Designing a minibinder against emfourin

The target was emfourin, a protealysin inhibitor from Arthrobacter.

Target sequence: MKLTVRIGGGFAGVVSVIAVDSTILPVAQAQALAAEVDRAQLRSIEPPAAAQRRPDAQLYEVLLQDGEKRFKLHFTDESIPADVEKLVHWMRQCPDRQESLEA

Starting binder: NNMEPKHQRILQDGWRFFRKALRGNPKARAAVRQFFAEITEEAMASPDTSDEYFMKVIRKLAEQKRKKHPEFKDLFSIIEDDLLKQVKAAQ

In silico complex, binder last:
Amino acid sequence: MKLTVRIGGGFAGVVSVIAVDSTILPVAQAQALAAEVDRAQLRSIEPPAAAQRRPDAQLYEVLLQDGEKRFKLHFTDESIPADVEKLVHWMRQCPDRQESLEA
Amino acid sequence: NNMEPKHQRILQDGWRFFRKALRGNPKARAAVRQFFAEITEEAMASPDTSDEYFMKVIRKLAEQKRKKHPEFKDLFSIIEDDLLKQVKAAQ
């Protein structure tokens, strides 16, 4: 499985991209990713109702690729669930994460 | 050159925090938003991606904001100290 988070907006046009791909991880870390995805309930989160976009809000796009299934969720810094925020924090601590910027 | 990913992450985490902390003060939020935007612009414009240069940009722009917004001088000092602490913690 591959989890990709894109974080942008707020104050600049630069997008941070963080990805963790279990197909290139050691087994223990691949199992940890699966456990963190389950803890965040990412497959079962109801997409939030369309909210008024604030021009200064930080934006999150969460993409889970699990075999042929894709789960894509969008949040703002005001709507992101606490458990999804913890998932992003875990990704930032993962040594095998891929990080990049998109301008 | 692109900015170091960890430097943009530090700015994004800071903006998330201060945007929320300042929700009752739209003038302060606008000034702080511009501060974060200016740090990003200056860091993106330079080939120097070192922590030392990034901290120099933060210090320089914080001083300019204290002069431009004397009513928010203590706020910009707090933000400067937090950002510098986060850069040092990420070394």

All structures and outcomes here were computed, and none was measured.

The first candidate, p.Pro5Asp/p.Gln12Arg, was a large predicted loss for binding. In the parent, meaning the best design so far, Pro5 lay against target Glu99 and Leu101, while Gln12 hydrogen-bonded to target Ser16, Gln58 and the Ile7 backbone. The candidate had no reliable pose. Arginine may have been too long for that site, or aspartate repelled by Glu99.

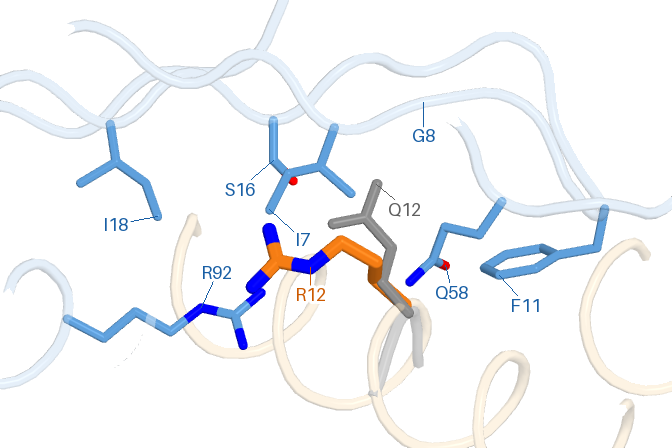
Close-up of p.Gln12Arg laid onto the parent's pose, with the old side chain gray, the new one orange and target residues, including Ile7, Ser16 and Gln58, blue. Only one of the repeated predictions is pictured each time, with dashes for its possible hydrogen bonds; some don't hold up in repeat predictions, and the text doesn't count them.

Incorporating p.Arg33Tyr/p.Ala37Met was predicted to reduce affinity sharply. On the binder's second helix, Tyr33 still touched target Phe11 and Asp56 but lacked arginine's hydrogen bonds to the backbone of target Gly10 and Pro55. Met37 reached Phe11, while binder Leu11 and Gln12 lost contact with it. The added packing apparently could not repay those losses.

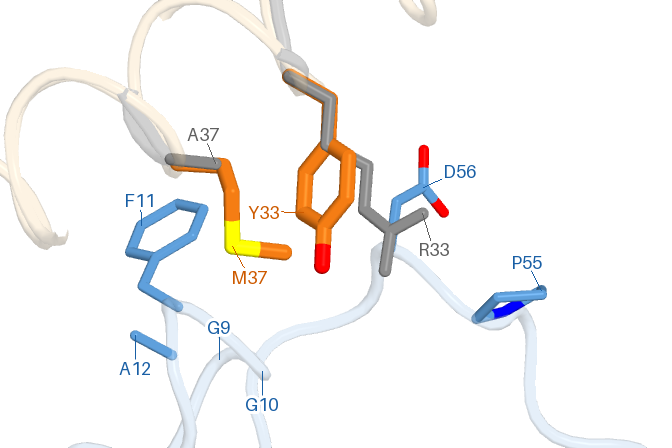
The p.Arg33Tyr/p.Ala37Met replacements beside target Gly10, Phe11, Pro55 and Asp56.

The modelled interaction between the target and the p.Gln12Met/p.Arg19Asp candidate suffered badly, and no dependable complex emerged. Methionine lacked the hydrogen-bonding amide of binder Gln12. Binder Arg19 had formed salt bridges with target Asp56, Asp77 and Glu78, so aspartate there probably met repulsion.

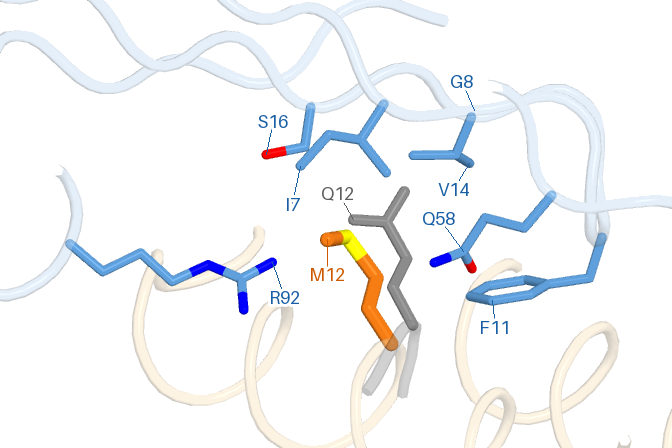
The p.Gln12Met replacement among target Ile7, Phe11, Ser16 and Gln58.

In the binder, p.Glu4Gln/p.Leu11Met was expected to leave affinity about intact. Position 4 only grazed target Leu101 either way, and methionine, another flexible hydrophobic residue, rested on target Phe11 as leucine had. Neither replacement was kept.

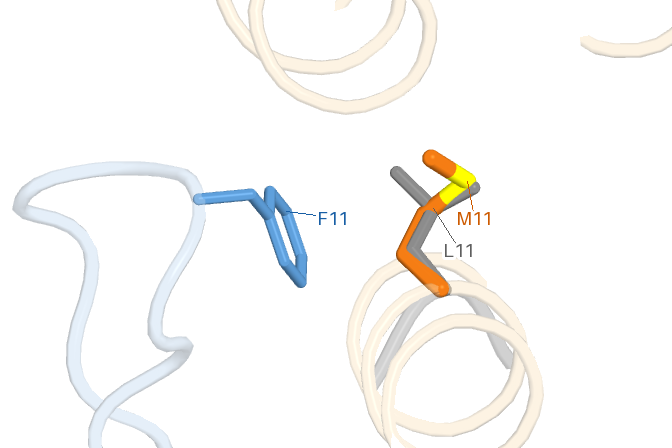
The p.Leu11Met replacement next to target Phe11.

Relative to the parent, p.Arg19Tyr/p.Phe36Val was predicted to bind far worse. Binder Tyr19 traded the salt bridges for packing and a hydrogen bond with target Arg54, while Val36 still touched target Phe11. Binder Trp15 and Arg29 also lost their polar links to target Asp56, suggesting that the disturbance spread beyond the replaced residues.

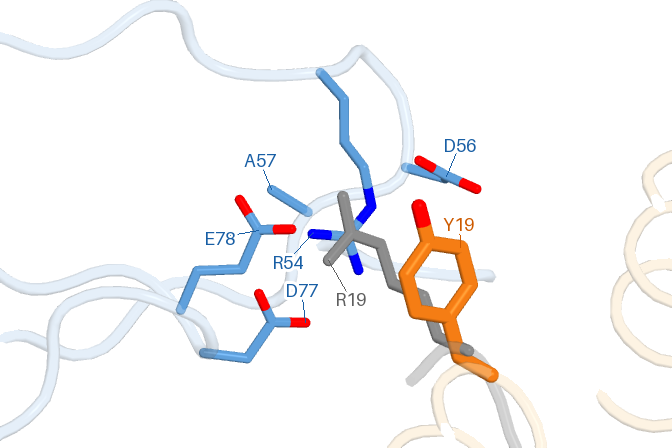
The p.Arg19Tyr replacement with target Arg54, Asp56, Asp77 and Glu78.

The pair p.Gln12Tyr/p.Trp15Leu was a heavy computed loss for binding, with no trustworthy pose. Binder Trp15 had spanned target Gly10, Phe11 and Asp56 and hydrogen-bonded to the Asp56 backbone. Leucine offered less surface and no side-chain donor, and tyrosine may have crowded the site of Gln12.

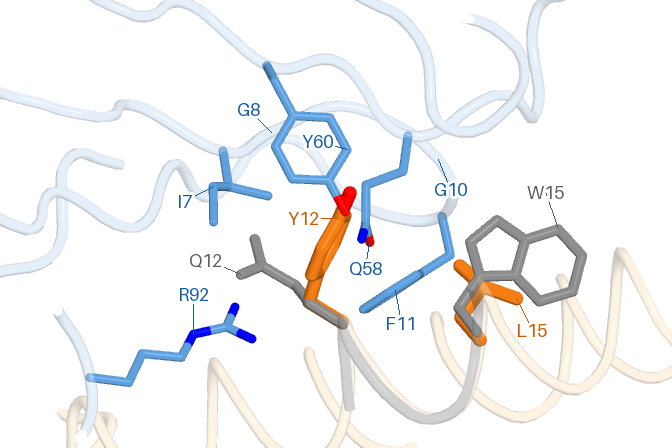
The p.Gln12Tyr/p.Trp15Leu replacements laid onto the parent's pose near target Ile7, Gly10, Phe11 and Gln58.

Incorporating p.Met3Ile/p.Phe36Ile reduced predicted affinity. Binder Ile3 only brushed target Leu101, where methionine had packed, and binder Pro5 lost its contact there too. Ile36 still met target Phe11, though a branched aliphatic group may have matched that ring less well than phenylalanine did.

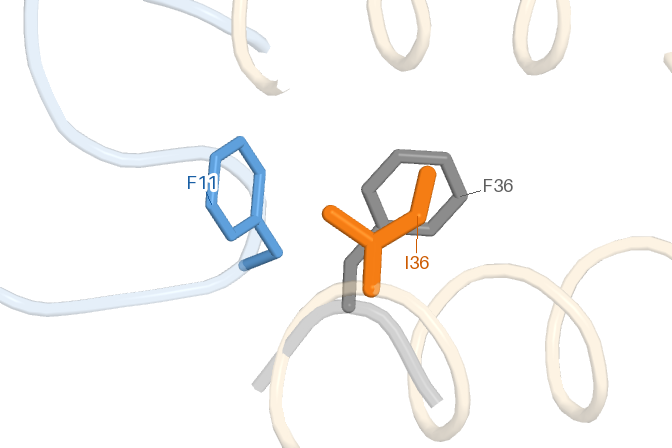
The p.Phe36Ile replacement beside target Phe11.

The computed interaction with the p.Gln12Leu/p.Arg33Ile candidate suffered greatly, and the binder could not be placed with confidence. Both original side chains had hydrogen-bonded to the target's backbone, Gln12 at Ile7 and Arg33 at Gly10 and Pro55. Hydrocarbon side chains could not do so, which plausibly explained the loss.

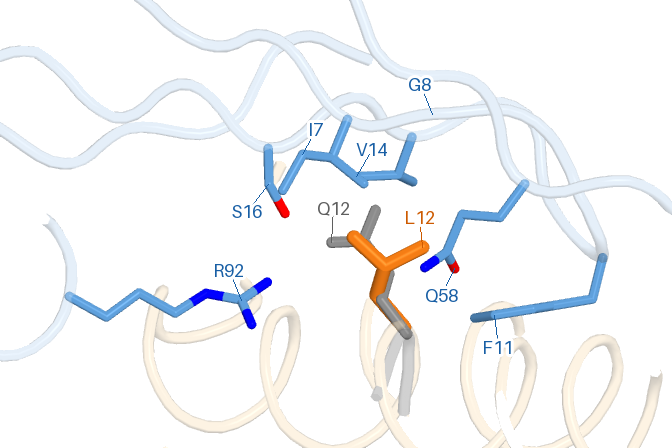
The p.Gln12Leu replacement laid onto the parent's pose near target Ile7, Ser16 and Gln58.

In the binder, p.Met3Val/p.Thr40Met was expected to lower affinity severely. Met3 had leaned on target Leu101 and Thr40 on target Ala12. Valine may have been too short and methionine too long, but without a reliable pose the cause stayed uncertain.

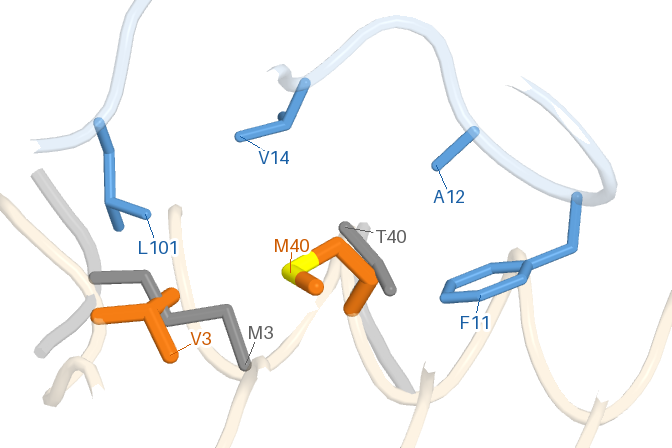
The p.Met3Val/p.Thr40Met replacements with target Phe11, Ala12, Val14 and Leu101.

Relative to the parent, p.Asn2Gly/p.Ile79Val was predicted to bind better. Neither binder position, one in the N-terminal loop and one in the fourth helix, touched the target consistently before or after, and the backbone of binder Gln12 lost its hydrogen bond to target Gln58. The contacts did not explain the gain. Both replacements were carried forward in the new parent.

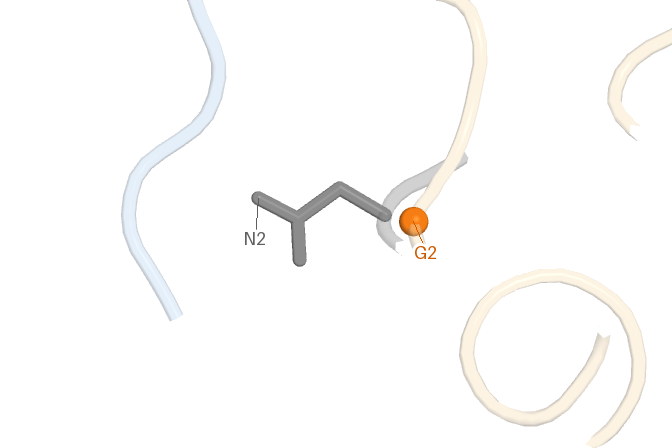
The p.Asn2Gly replacement, with no target residue near enough to draw.

The pair p.Leu11Phe/p.Met44Tyr was a predicted loss for binding. The binder's new phenylalanine stayed against target Phe11, and Tyr44 extended from target Val14 to Leu101 and Ala103. Meanwhile, binder Arg16 lost its hydrogen bond to target Tyr60. The larger rings may have shifted the fit, and touching more of the target did not help.

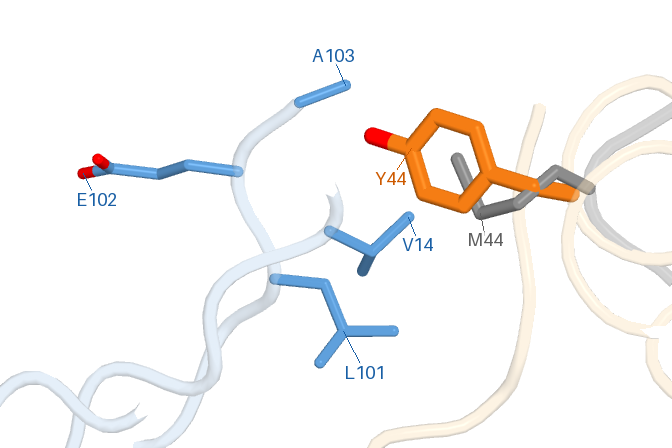
The p.Met44Tyr replacement with target Val14, Leu101 and Ala103.

Incorporating p.Ala37Gly/p.Thr40Arg cut modelled affinity steeply and left no credible pose. Binder Ala37 had skimmed target Phe11, and Thr40 had sat against target Ala12 and Val14. A long, charged arginine probably suited that nonpolar patch poorly, and glycine may have loosened the second helix.

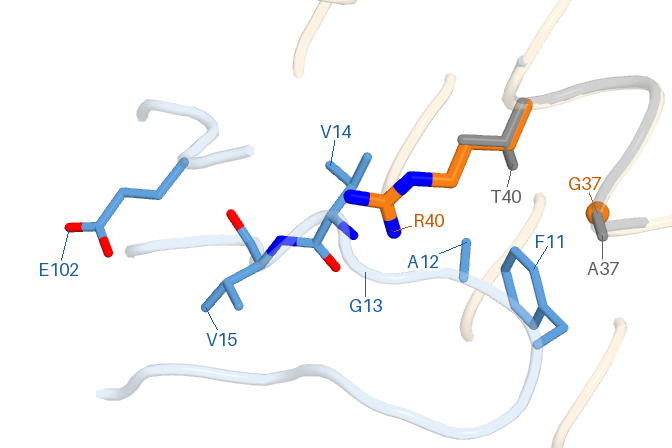
The p.Ala37Gly/p.Thr40Arg replacements laid onto the parent's pose near target Phe11, Ala12 and Val14.

The predicted interaction between the target and the p.Gln8Phe/p.Asp13Glu candidate benefited. On the binder's first helix, Phe8 kept glutamine's contacts with target Val14 and Leu101 and added Phe11 and Ser16. Glu13 retained the salt bridge to target Arg92 and, being a methylene longer, also packed against it. Either fuller coverage of a mostly hydrophobic patch or the longer reach could have been responsible. Both replacements joined the parent.

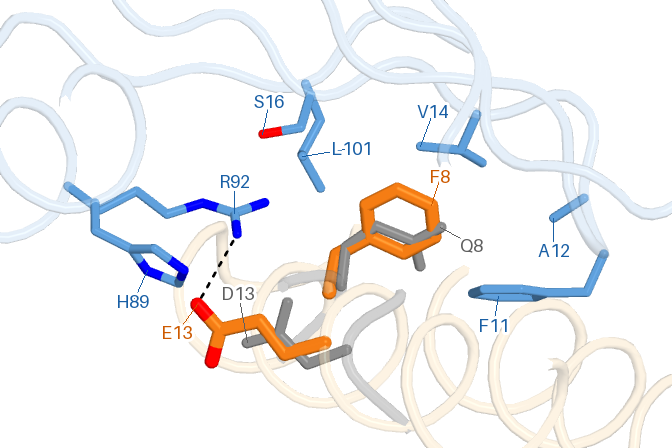
The p.Gln8Phe/p.Asp13Glu replacements with target Phe11, Val14, Ser16, Arg92 and Leu101.

In the binder, p.Phe8Tyr/p.Gln12Glu was expected to lower affinity greatly. Tyr8 added a hydrogen bond to the backbone of target Val14. In this parent, Gln12 had hydrogen-bonded to target Arg92 and the Ile7 backbone. Glu12 lost the Ile7 bond and formed a salt bridge with Arg92, while binder Glu13 lost its own. The neighbouring acids may have competed for one partner, and a carboxylate could not stand in for the amide as a donor.

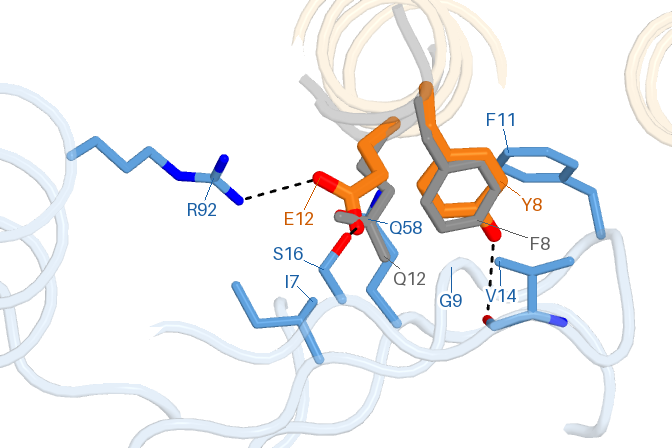
The p.Phe8Tyr/p.Gln12Glu replacements with target Ile7, Val14, Ser16 and Arg92.

Relative to the parent, p.Gln12Asn/p.Arg19Met bound far worse in the prediction. Binder Asn12 bonded to target Gln58 in place of Ile7 and Arg92, suggesting that the shorter amide could not reach the same partners. Binder Met19 touched target Asp77 but made no salt bridges.

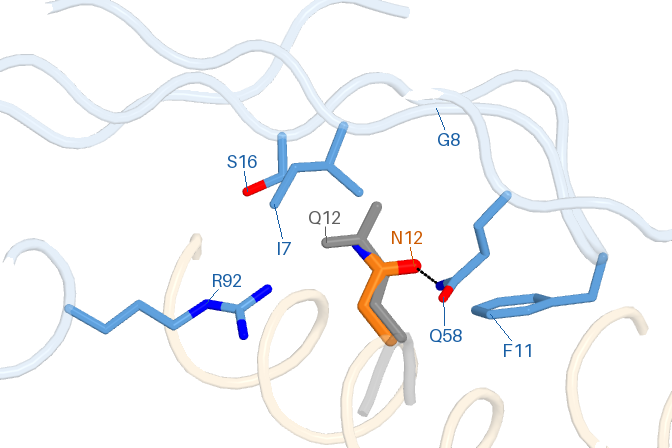
The p.Gln12Asn replacement among target Ile7, Gln58 and Arg92.

The pair p.Gln12Thr/p.Thr40Ile was a large modelled loss for binding, and its placement was unreliable. Threonine at binder position 12 was probably too short to reach target Ile7, while isoleucine at 40 may have crowded target Ala12.

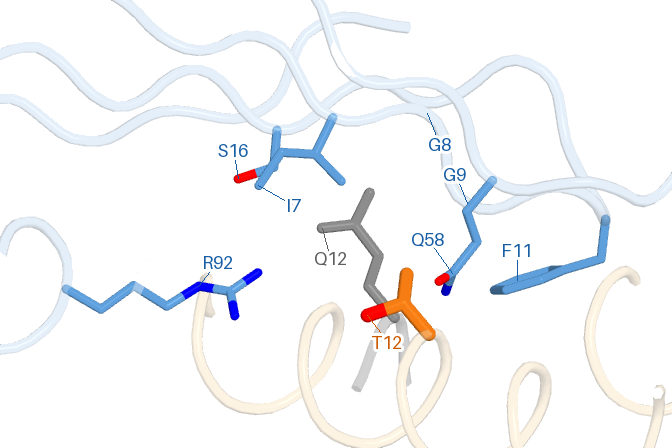
The p.Gln12Thr replacement near target Ile7, Phe11, Gln58 and Arg92.

Incorporating p.Leu11Ser/p.Arg16Glu was predicted to reduce affinity drastically, with no convincing complex. Binder Arg16 had lain against target Asp77 and formed a salt bridge with target Glu85, so glutamate likely faced repulsion from both. Serine also removed the hydrophobic side chain that had covered target Phe11.

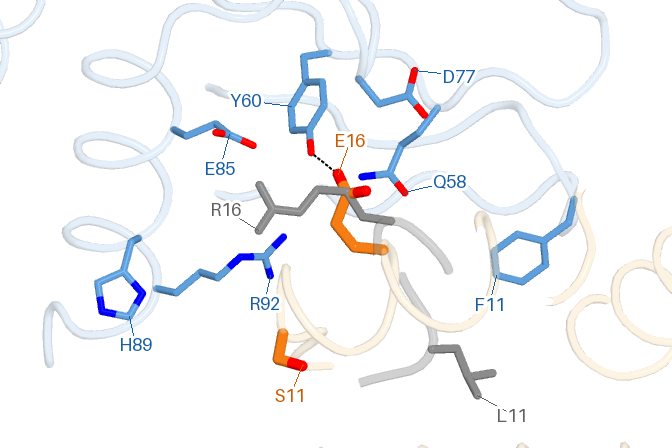
The p.Leu11Ser/p.Arg16Glu replacements with target Phe11, Asp77 and Glu85.

The computed interaction with the p.Arg19Ser/p.Phe36Tyr candidate was essentially unaffected. Binder Ser19 made no lasting target contact, Tyr36 kept a ring against target Phe11, and binder Arg16 gained a hydrogen bond to the backbone of target Asp77. The salt bridges of Arg19 thus seemed dispensable here, unless tyrosine offset their loss, so the earlier setbacks involving position 19 may have owed much to the accompanying replacements. The parent was retained.

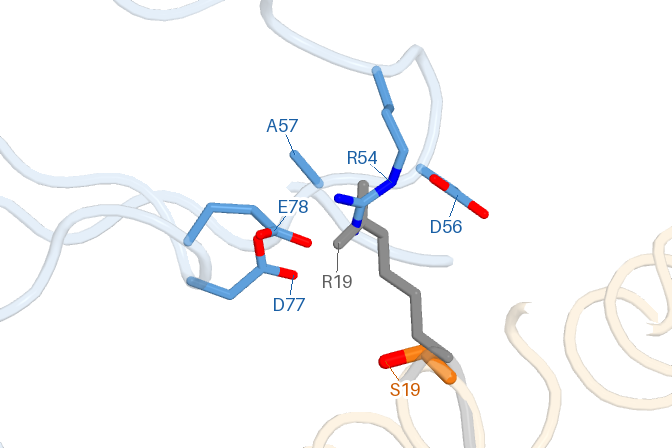
The p.Arg19Ser replacement with target Arg54, Asp56, Asp77 and Glu78.

In the binder, p.Gln12Thr/p.Arg16Lys was expected to lower affinity. Thr12 touched target Phe11 but lost the bonds to Ile7 and Arg92, while Lys16 preserved the salt bridge to target Glu85. The drop was milder than with p.Gln12Thr/p.Thr40Ile, suggesting that lysine at 16 was easier to accommodate than isoleucine at 40.

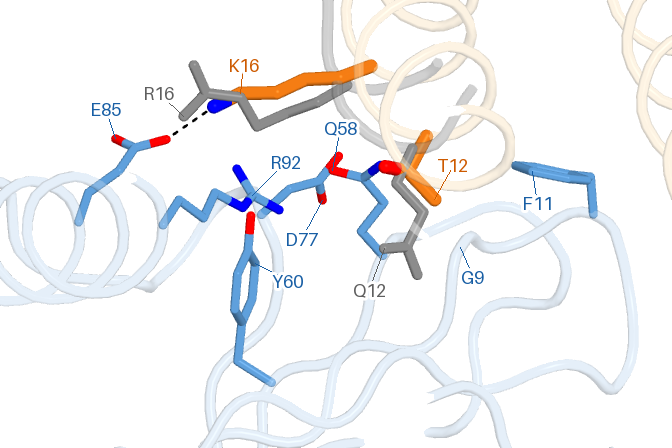
The p.Gln12Thr/p.Arg16Lys replacements with target Phe11, Gln58, Glu85 and Arg92.

The best design overall was p.Asn2Gly/p.Gln8Phe/p.Asp13Glu/p.Ile79Val, which had a confidently modelled interface and was predicted to bind better than the starting binder.

Final binder: NGMEPKHFRILQEGWRFFRKALRGNPKARAAVRQFFAEITEEAMASPDTSDEYFMKVIRKLAEQKRKKHPEFKDLFSIVEDDLLKQVKAAQ

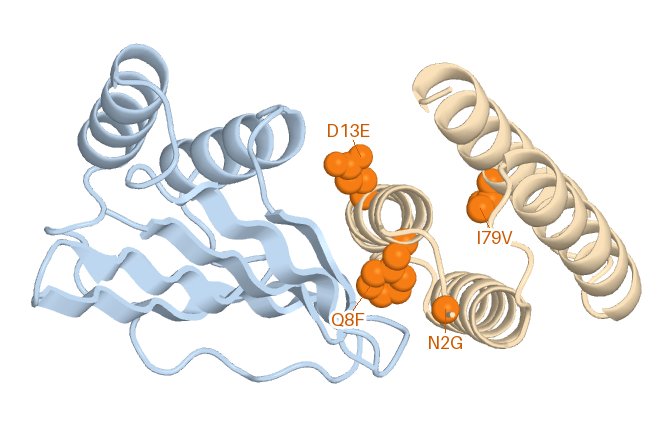
The whole final complex, with the target pale blue, the binder pale orange and the side chains that differ from the start as orange spheres.

The predictions favored a binder that surrounded target Phe11 with hydrophobic side chains: phenylalanine at 8, leucine or methionine at 11, tryptophan at 15 and an aromatic ring at 36. Binder Met3, Pro5, Phe8 and Met44 covered the patch formed by target Val14 and Leu101, with a compact threonine at 40 against target Ala12. Binder Gly2 and Val79 were favored together, for no reason visible at the interface.

The preferred polar contacts were hydrogen bonds to the target's backbone from binder Gln12, Trp15 and Arg33. Every candidate that replaced Gln12 fared worse, although each carried a second replacement. The favored charges were complementary, with binder Glu13 facing target Arg92, a positive residue at 16 facing target Glu85, and the untested Arg9 and Arg29 facing target Glu99 and Asp56. Binder Arg19 looked more negotiable than its contacts implied.

With the caveat that no replacement was tried alone, the predictions argued against removing those backbone-binding side chains, putting acids at binder positions 16 or 19, adding bulk at 40, or using branched aliphatic residues at 3 and 36.